The binder covers a surface of a Sulfurovum type 11 methyltransferase made of short helices, a small stretch of strand and proline-rich loops. It offers nonpolar rings to lie against and backbone groups for hydrogen bonding. The binder is a helical miniprotein of 72 residues.

Target sequence: MEKKNFFESVYENADHDDLSSIPWATLAPNVYLEKHLAMQGPVVGKKALVIGCGLGDDALILEKYGYEVEALDISPSAIALAKKRHSDSKVDFHVGDIYDMPSSSVGKYDFVYEGLTIQSLPPSDREKLVGIIVSLVAKEGELFVYAHAQDDTDNYGGPPWPLYADEFTLFEKEGLEQVYIEKETESKPVAPYKCCALYRK

Starting binder: MKIEDLLKDPEDREFMREYIREYAYYKADELNIEKIVEALAKFIKRKRGLKGISPEAREAIREFVREVLKEI

Backbone model:
């Protein structure tokens, strides 16, 4: 509830001509997602879900590789901007709360992209959300996670609360196999690191 | 002048704290304090219906940004 108000406020405060005030906006697809899709190659007849799609660039790269893409964000302002920026795409952008996904969405998606959403919850609340996300992944489907992360001995404050390294095991506890996990290689004396992981059901 | 003089609602001040932390986490290697100050000035202008921010108010915002960054 409170996180919806924060994200919506950031998007409302943004200038349509200058989106640089949105901290997480790169105006480009996530480079680790793009690298993964390039190695995978184009697909046919596959469905993808983008959770917390923001301005829509990750959804667009998935569409480019042949996925039938659904993209949700809890912020109405984010969805309006994504639709305006990507008016020629067939991506299904809609306002939605991941907690309210219909039962018909269980096992629906061959590829689920979770970028930067789990970190908006404190660690104590994450197991339920992880369970919901994993439930959306089709049999033999994949989950791609991108998040701020920290070592298990760190204590970076939040919100957002960077994921502890051992929290990436939550997806495995829900039955997924971790295919790989990669840490961004950079030094940030004040900030946590960024991490991407690929899981398979 | 303090940030509490500019924004009375604690929830608006919490928005500012969260925004600064988000910016710091995403932009640590290219942190630009003045861009943060600009965004927060715009937020304050919207919340209070102001057409501008005085130099004194802008400095109060900047000091608040510095304080929050030290807490990180």
């Amino acid at each position: 509830m409170e996180k919806k108000n924060f994200f919506e406020s950031v998007y409302e405060n943004a200038d349509h001509d200058d989106l640089s005030s949105i901290p997480w906006a790169t105006l480009a697809p996530n480079v680790y997602l793009e690298k993964h899709l390039a190695m995978q190659g184009p697909v046919v007849g596959k469905k993808a879900l983008v959770i917390g799609c923001g301005l829509g660039d990750d959804a667009l790269i998935l569409e480019k590789y042949g996925y039938e893409v659904e993209a949700l964000d809890i912020s109405p302002s984010a969805i309006a901007l994504a639709k305006k920026r990507h008016s020629d795409s067939k991506v299904d952008f809609h306002v939605g709360d991941i907690y309210d996904m219909p039962s018909s969405s269980v096992g629906k998606y061959d590829f689920v992209y979770e970028g930067l959403t789990i970190q908006s919850l404190p660690p104590s609340d994450r197991e339920k959300l992880v369970g919901i996300i994993v439930s959306l992944v089709a049999k033999e489907g994949e989950l791609f996670v991108y998040a701020h992360a920290q070592d298990d001995t760190d204590n970076y404050g939040g919100p957002p609360w960077p994921l502890y390294a051992d929290e990436f095991t939550l997806f495995e506890k829900e039955g997924l196999e971790q295919v790989y996990i990669e840490k961004e290689t950079e030094s940030k004396p004040v900030a946590p690191y960024k991490c991407c992981a690929l899981y398979r059901k | 002048m303090k940030i509490e003089d500019l924004l009375k609602d604690p929830e608006d001040r919490e928005f500012m704290r969260e925004y600064i932390r988000e910016y710091a986490y995403y932009k640590a290697d290219e942190l630009n304090i003045e861009k943060i100050v600009e965004a927060l000035a715009k937020f304050i202008k919207r919340k209070r219906g102001l057409k501008g921010i005085s130099p004194e108010a802008r400095e109060a915002i900047r000091e608040f940004v510095r304080e929050v960054l030290k807490e990180i």

Every structure and every verdict on binding here comes from computation, not experiment. Each variant is compared with the parent, the best design up to that point.

## Variant 1

Q: What does p.Phe43Trp do in the binder's second helix?

A: The modelled interface improves, and the change is kept. Phe43 only hydrogen-bonds to target Asn13 through its backbone. Tryptophan keeps that bond and also packs against Asn13, so the larger ring probably fills space that phenylalanine leaves open.

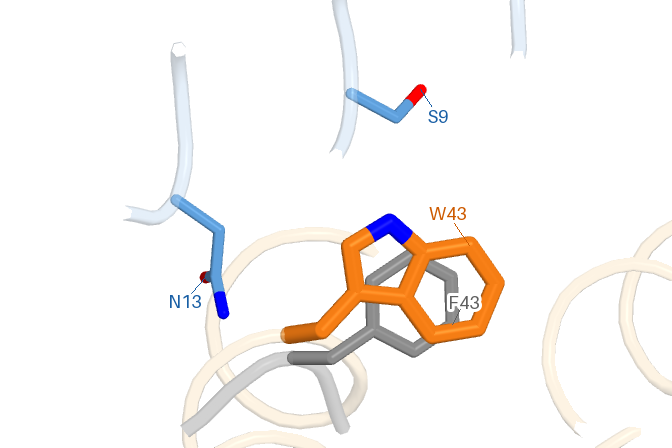
The p.Phe43Trp site with target Ser9 and Asn13, showing the old side chain in gray, the new in orange and target residues in blue. Here and below, any dashes link polar atoms that lie close in one sampled model; a bond that most other predictions lack is treated as absent in the text.

## Variant 2

Q: How does p.Phe15Ile fare in the binder's first helix?

A: It scores below the parent. Phe15 lies against target Met1, Phe6, Ser9 and Val10, while isoleucine reaches only Ser9. Though still hydrophobic, a side chain that branches so near the backbone seems poorly shaped for this patch.

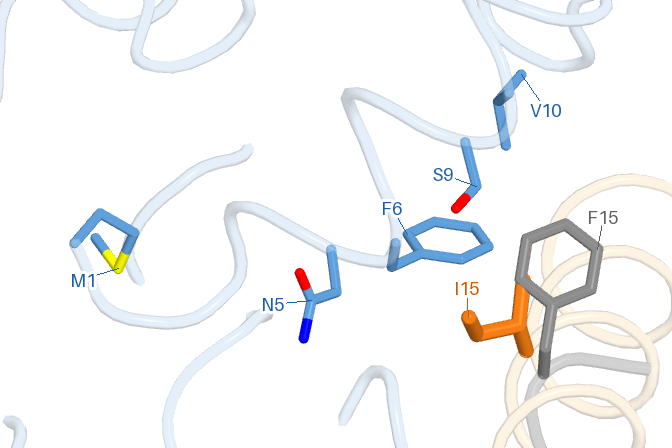
The p.Phe15Ile site with target Met1, Phe6, Ser9 and Val10.

## Variant 3

Q: What follows from p.Phe15Gly + p.Tyr25Ser, both in the first helix?

A: The predicted loss is large, and no reliable complex emerges. In the parent, Phe15 covers the patch around target Phe6, and Tyr25 rests on target His148, Tyr156, Pro160 and Pro162, plus Pro192. Removing both rings probably strips away too much packing, and glycine may also loosen the helix.

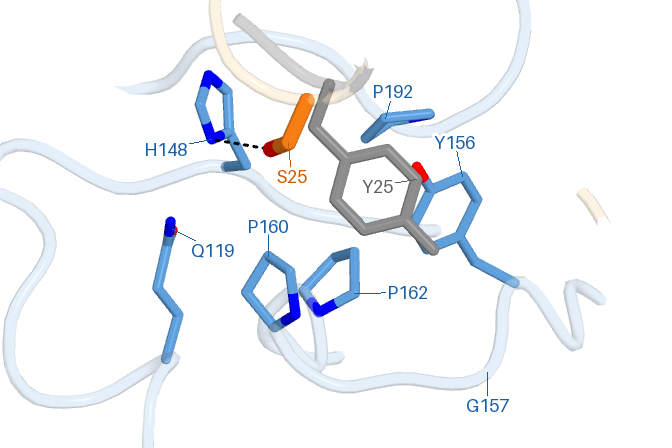
The p.Tyr25Ser site with target His148, Tyr156, Pro160, Pro162 and Pro192.

## Variant 4

Q: And p.Arg21Tyr + p.Tyr26Gln, on the same helix?

A: The pair is predicted to be harmless. Tyr21 gives up arginine's hydrogen bond to the backbone of target Pro159 and lies against Gly157 and Gly158. Gln26 loses target Leu116 and Gln119, but still touches Pro23 and Trp24 and hydrogen-bonds to His148. The new contacts may offset the old; the parent stays.

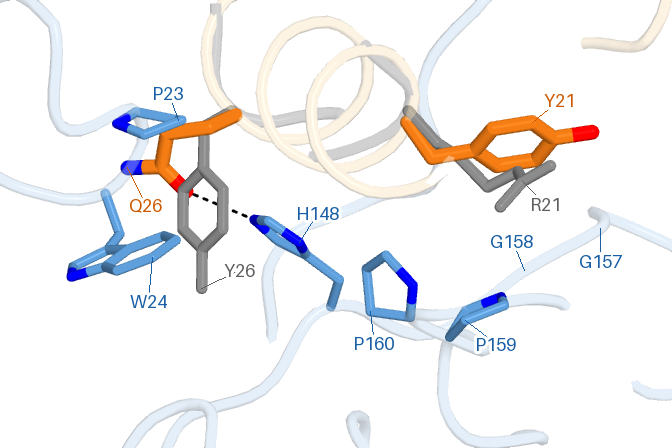
The p.Arg21Tyr + p.Tyr26Gln sites with target Pro23, Trp24, His148, Gly157 and Gly158.

## Variant 5

Q: What comes of p.Glu18Ala + p.Tyr26Phe in the first helix?

A: The variant scores level with the parent and is not kept. Ala18 loses a salt bridge to target Lys3 and contact with Pro159, retaining Phe6. Phe26 preserves tyrosine's packing but cannot hydrogen-bond to target Gln119. Neither polar link appears essential, although new bonds from binder Arg17 and Arg21 to the target backbone may compensate.

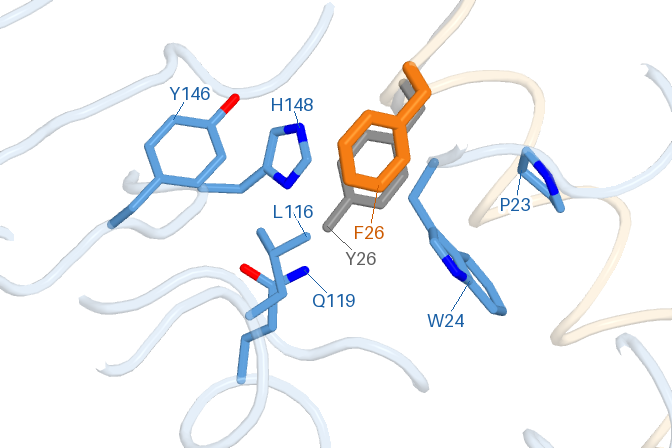
The p.Tyr26Phe site with target Pro23, Trp24, Leu116, Gln119 and His148.

## Variant 6

Q: Does p.Ile3Val, in the binder's opening loop, matter?

A: Predicted binding is essentially unchanged, so the parent stands. Neither side chain makes lasting contact with the target, which probably explains why trimming one carbon has so little effect.

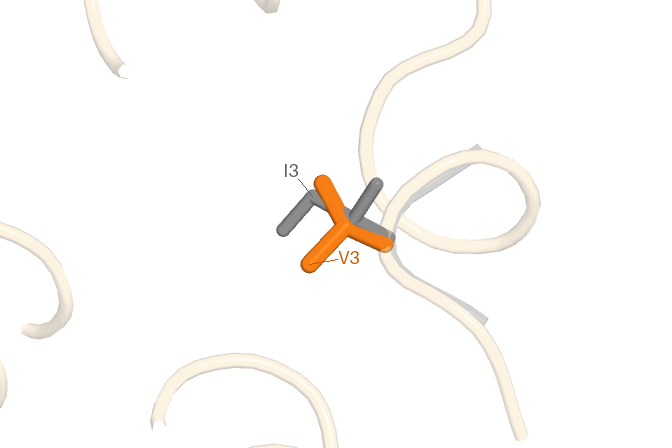
The p.Ile3Val site, with no target residue near enough to draw.

## Variant 7

Q: Where does p.Glu18Leu + p.Glu22Asn, a turn apart on the first helix, lead?

A: To a predicted gain, and both changes carry forward. Leu18 drops the salt bridge to target Lys3 but keeps Phe6 and Pro159. Asn22 touches the same target residues as glutamate: Phe6, Pro23, Trp24 and Pro160. Elsewhere, binder Lys42 gains a salt bridge to target Asp15. Uncharged side chains plausibly cost less to bury against these nonpolar rings, though neither change is tested alone.

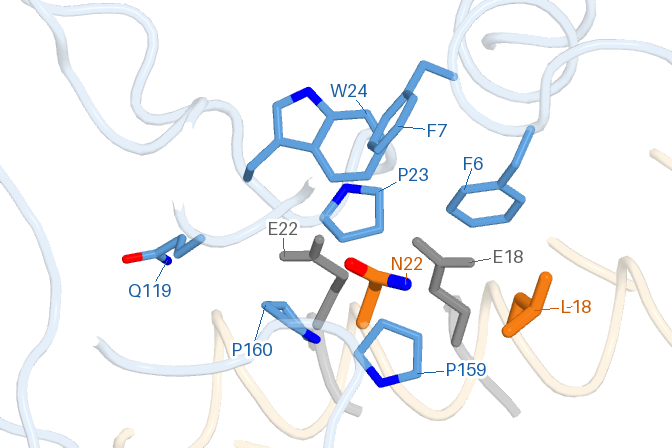
The p.Glu18Leu + p.Glu22Asn sites with target Phe6, Pro23, Trp24, Pro159 and Pro160.

## Variant 8

Q: What is the effect of p.Phe15Leu + p.Tyr25Phe along that helix?

A: This pair is predicted to improve binding and becomes the parent. Leu15 loses target Val10 but, unlike isoleucine, holds Phe6 as well as Ser9. Phe25 stays on target His148, Pro160, Pro162 and Pro192, giving up Tyr156 and a hydrogen bond to His148. Binder Leu18, Tyr26 and Trp43 pick up target Met1, Leu116 and Ser9, respectively. The interface may settle more snugly, but the credit cannot be divided.

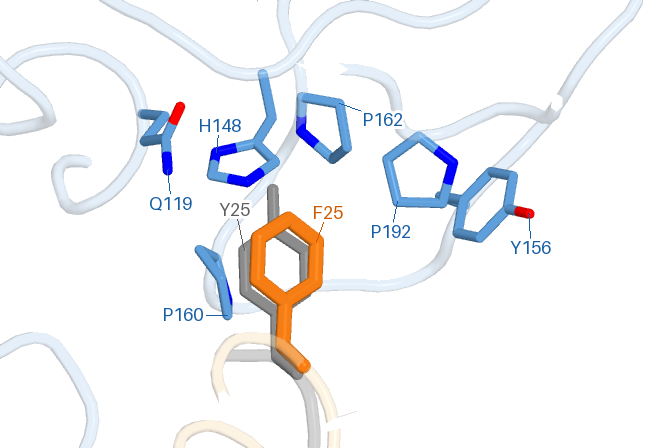
The p.Tyr25Phe site with target His148, Pro160, Pro162 and Pro192.

## Variant 9

Q: How does p.Leu18Gln + p.Trp43Asn, one change in each helix, compare?

A: The modelled interface deteriorates. Gln18 keeps target Phe6 and Pro159 but loses Met1. Asn43 touches only target Asn13, whereas tryptophan by now also covers Ser9 and Val10. Reduced nonpolar cover is a likely cause, at either site or both.

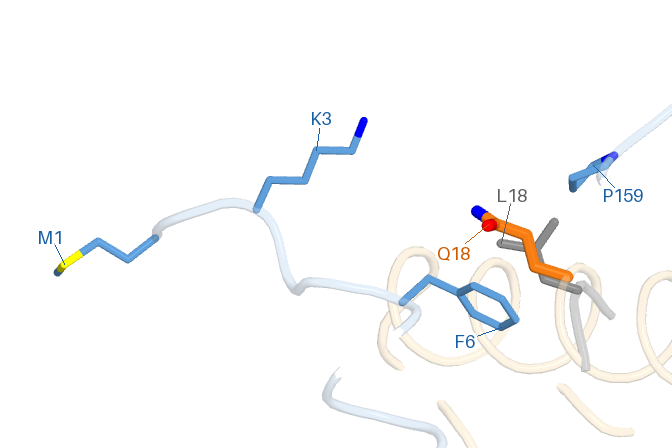
The p.Leu18Gln site with target Met1, Phe6 and Pro159.

## Variant 10

Q: What happens with p.Arg46Lys in the second helix?

A: The change is predicted to be neutral and is not adopted. Both residues hydrogen-bond to the backbone of target Glu12, suggesting that either long, positively charged donor serves.

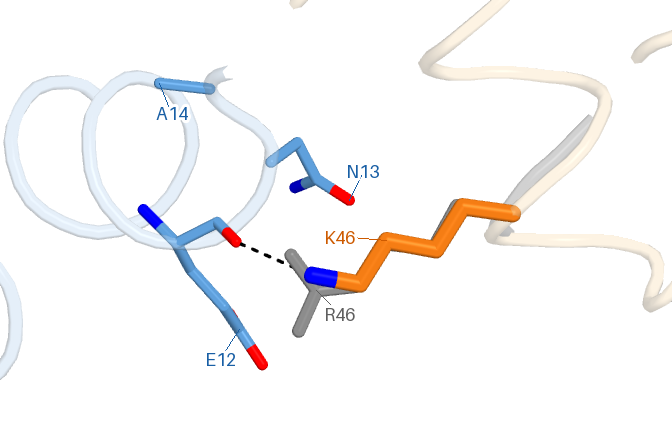
The p.Arg46Lys site with target Glu12, Asn13 and Ala14.

## Variant 11

Q: What about p.Tyr23His + p.Tyr26Ile, late in the first helix?

A: It scores far below the parent, with no dependable binding arrangement. In the parent, both tyrosines lie against target Pro23, and Tyr26 extends to target Trp24, Leu116, Gln119, His148 and Pro160. Altering both may undo the packing around Pro23, but there are no new contacts to inspect.

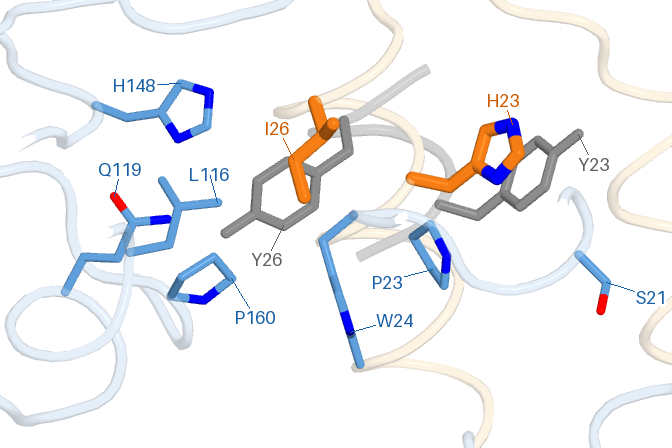
The p.Tyr23His + p.Tyr26Ile sites with target Pro23, Trp24, Leu116 and His148.

## Variant 12

Q: How does p.Glu11Leu + p.Leu15Lys, early in the first helix, turn out?

A: The pair is predicted to impair binding. Binder position 11 has no stable target contact before or after. Lys15 trades packing on target Phe6 and Ser9 for a hydrogen bond to Ser9, and brings its positive charge near target Lys4. Lost packing and repulsion make position 15 the likelier cause.

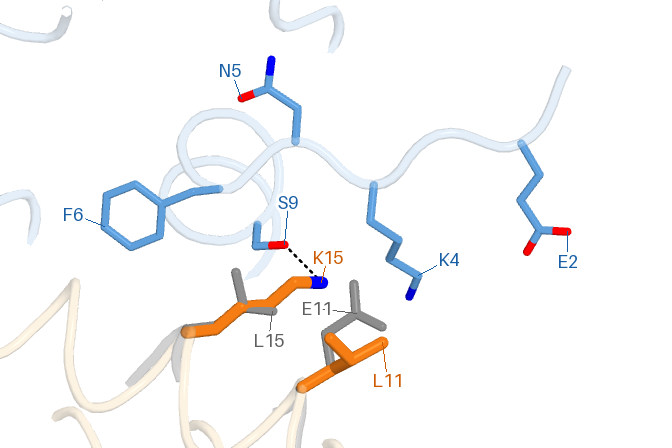
The p.Glu11Leu + p.Leu15Lys sites with target Lys4, Phe6 and Ser9.

## Variant 13

Q: What does p.Lys27Tyr bring at the end of the first helix?

A: A large predicted loss. Lys27 hydrogen-bonds to the backbone of target Pro23 and Ala25, while tyrosine merely leans on Pro23. Binder Tyr23 also loses target Pro23, and binder Tyr26 loses target Pro160. A slender amine donor apparently suits this loop, whereas a bulky ring may displace its neighbours.

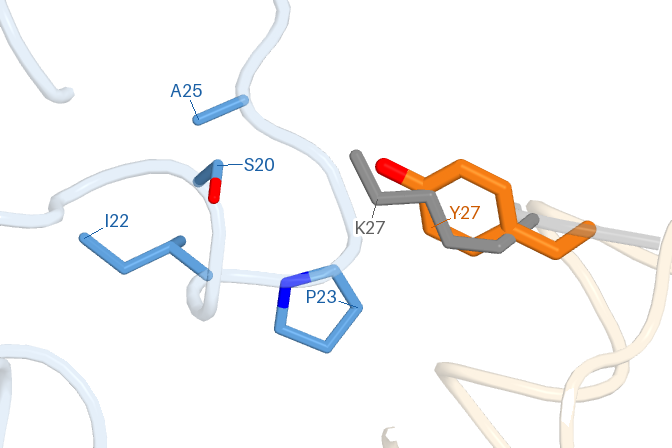
The p.Lys27Tyr site with target Pro23 and Ala25.

## Variant 14

Q: How does p.Tyr26Ile + p.Lys42His, spanning both helices, perform?

A: The modelled interface deteriorates sharply. Ile26 keeps target Pro23, Trp24 and His148 but loses Leu116, Gln119 and Pro160. His42 still touches target Asp15, without the salt bridge. Glutamine at 26 also loses Leu116 and Gln119 in a harmless pair, so those losses alone are a weak explanation. Isoleucine's branched shape, the missing salt bridge, or both may be responsible.

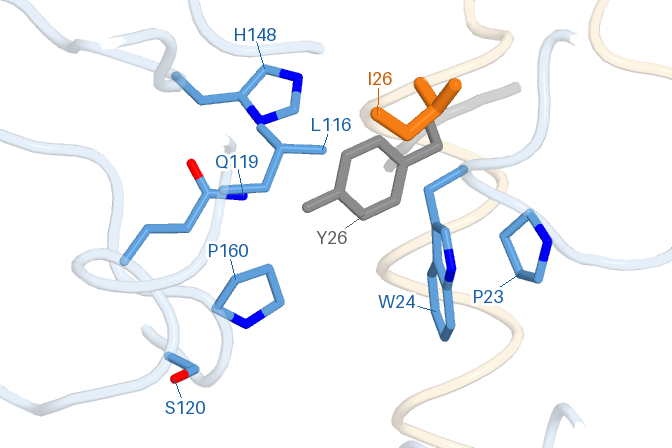
The p.Tyr26Ile site with target Pro23, Trp24, Leu116, Gln119, His148 and Pro160.

## Variant 15

Q: What is the result of p.Arg21Asn in the first helix?

A: It scores about the same as the parent, which is retained. Arginine hydrogen-bonds to the backbone of target Gly158, while the shorter asparagine only grazes Pro159. That bond seems to contribute little.

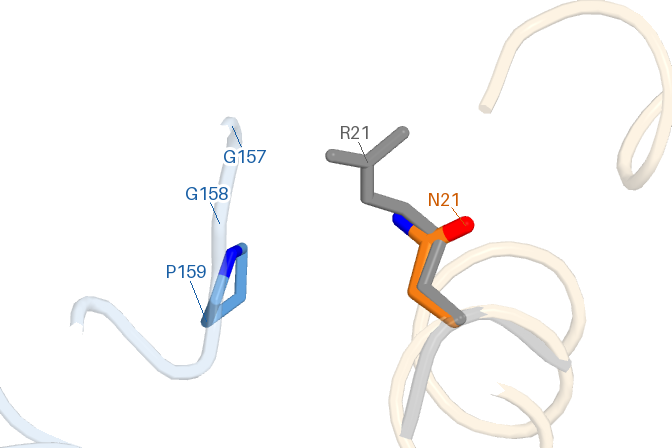
The p.Arg21Asn site with target Gly157, Gly158 and Pro159.

## Variant 16

Q: What do we get from p.Leu15Ile + p.Phe25Lys on that helix?

A: The combination is predicted to be harmful. Ile15 touches target Lys4 and Ser9 but again misses Phe6. Lys25 keeps target Pro160 and gains Tyr156 and a hydrogen bond to the Gly157 backbone, yet leaves His148, Pro162 and Pro192. A flexible, charged chain probably replaces the ring poorly, although isoleucine could account for the loss by itself.

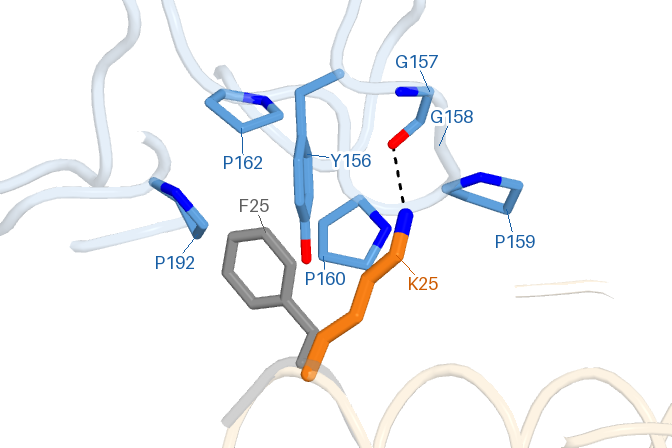
The p.Phe25Lys site with target Tyr156, Gly157, Pro160, Pro162 and Pro192.

## Variant 17

Q: How does p.Asn22Phe, within the first helix, fare?

A: There is no clear predicted gain or loss, so asparagine stays. Phenylalanine keeps target Phe6, Pro23 and Trp24 and adds Phe7, Ser120, Pro159 and Pro160. Meanwhile, binder Leu18 loses target Met1, and binder Lys27 loses its bond to target Ala25. The contacts do not settle why the extra packing earns nothing.

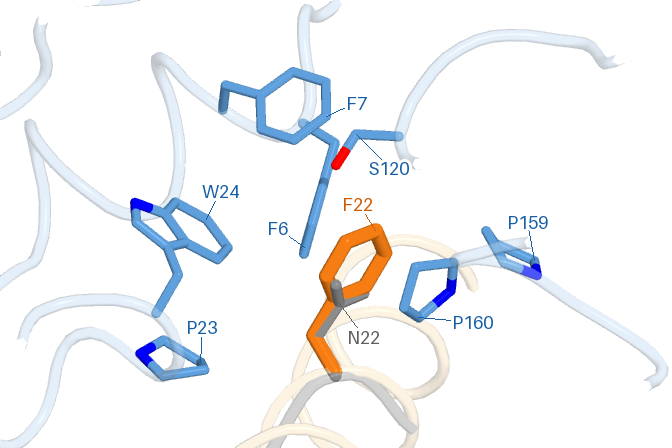
The p.Asn22Phe site with target Phe6, Phe7, Pro23, Trp24 and Pro160.

## The resulting design

The best design is variant 8, which carries p.Phe15Leu + p.Glu18Leu + p.Glu22Asn + p.Tyr25Phe + p.Phe43Trp. It scores far above the start, and its interface is modelled with confidence.

Final binder: MKIEDLLKDPEDRELMRLYIRNYAFYKADELNIEKIVEALAKWIKRKRGLKGISPEAREAIREFVREVLKEI

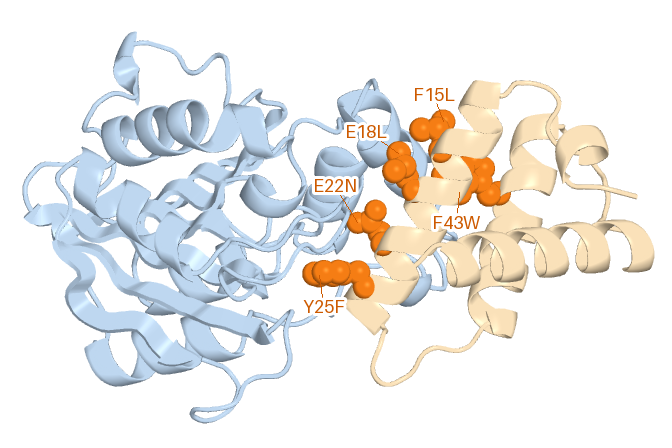
The whole final complex, with the target in pale blue, the binder in pale orange and side chains that differ from the start as orange spheres.

## What this target wants

The predictions favor a first helix that lays mostly uncharged side chains across the target's rings. They favor leucine at binder positions 15 and 18 against target Phe6, asparagine or phenylalanine at 22 beside target Trp24, and phenylalanine at 25 on target His148 and the nearby prolines. Binder tyrosines 19, 23 and 26 surround target Pro23, although 26 accepts phenylalanine or glutamine in paired changes. Much of this evidence comes from pairs, so individual contributions remain uncertain.

Single changes give firmer support to binder Lys27, bonding to the target backbone, and Trp43, covering target Ser9, Val10 and Asn13. Binder Lys42 may help through its salt bridge to target Asp15. Position 46 takes arginine or lysine, and positions 3 and 21 tolerate the substitutions tried.

The predictions argue against isoleucine at binder position 15 and tyrosine at 27. With less certainty, they disfavor glycine or lysine at 15, serine or lysine at 25, isoleucine at 26 and a small polar side chain at 43.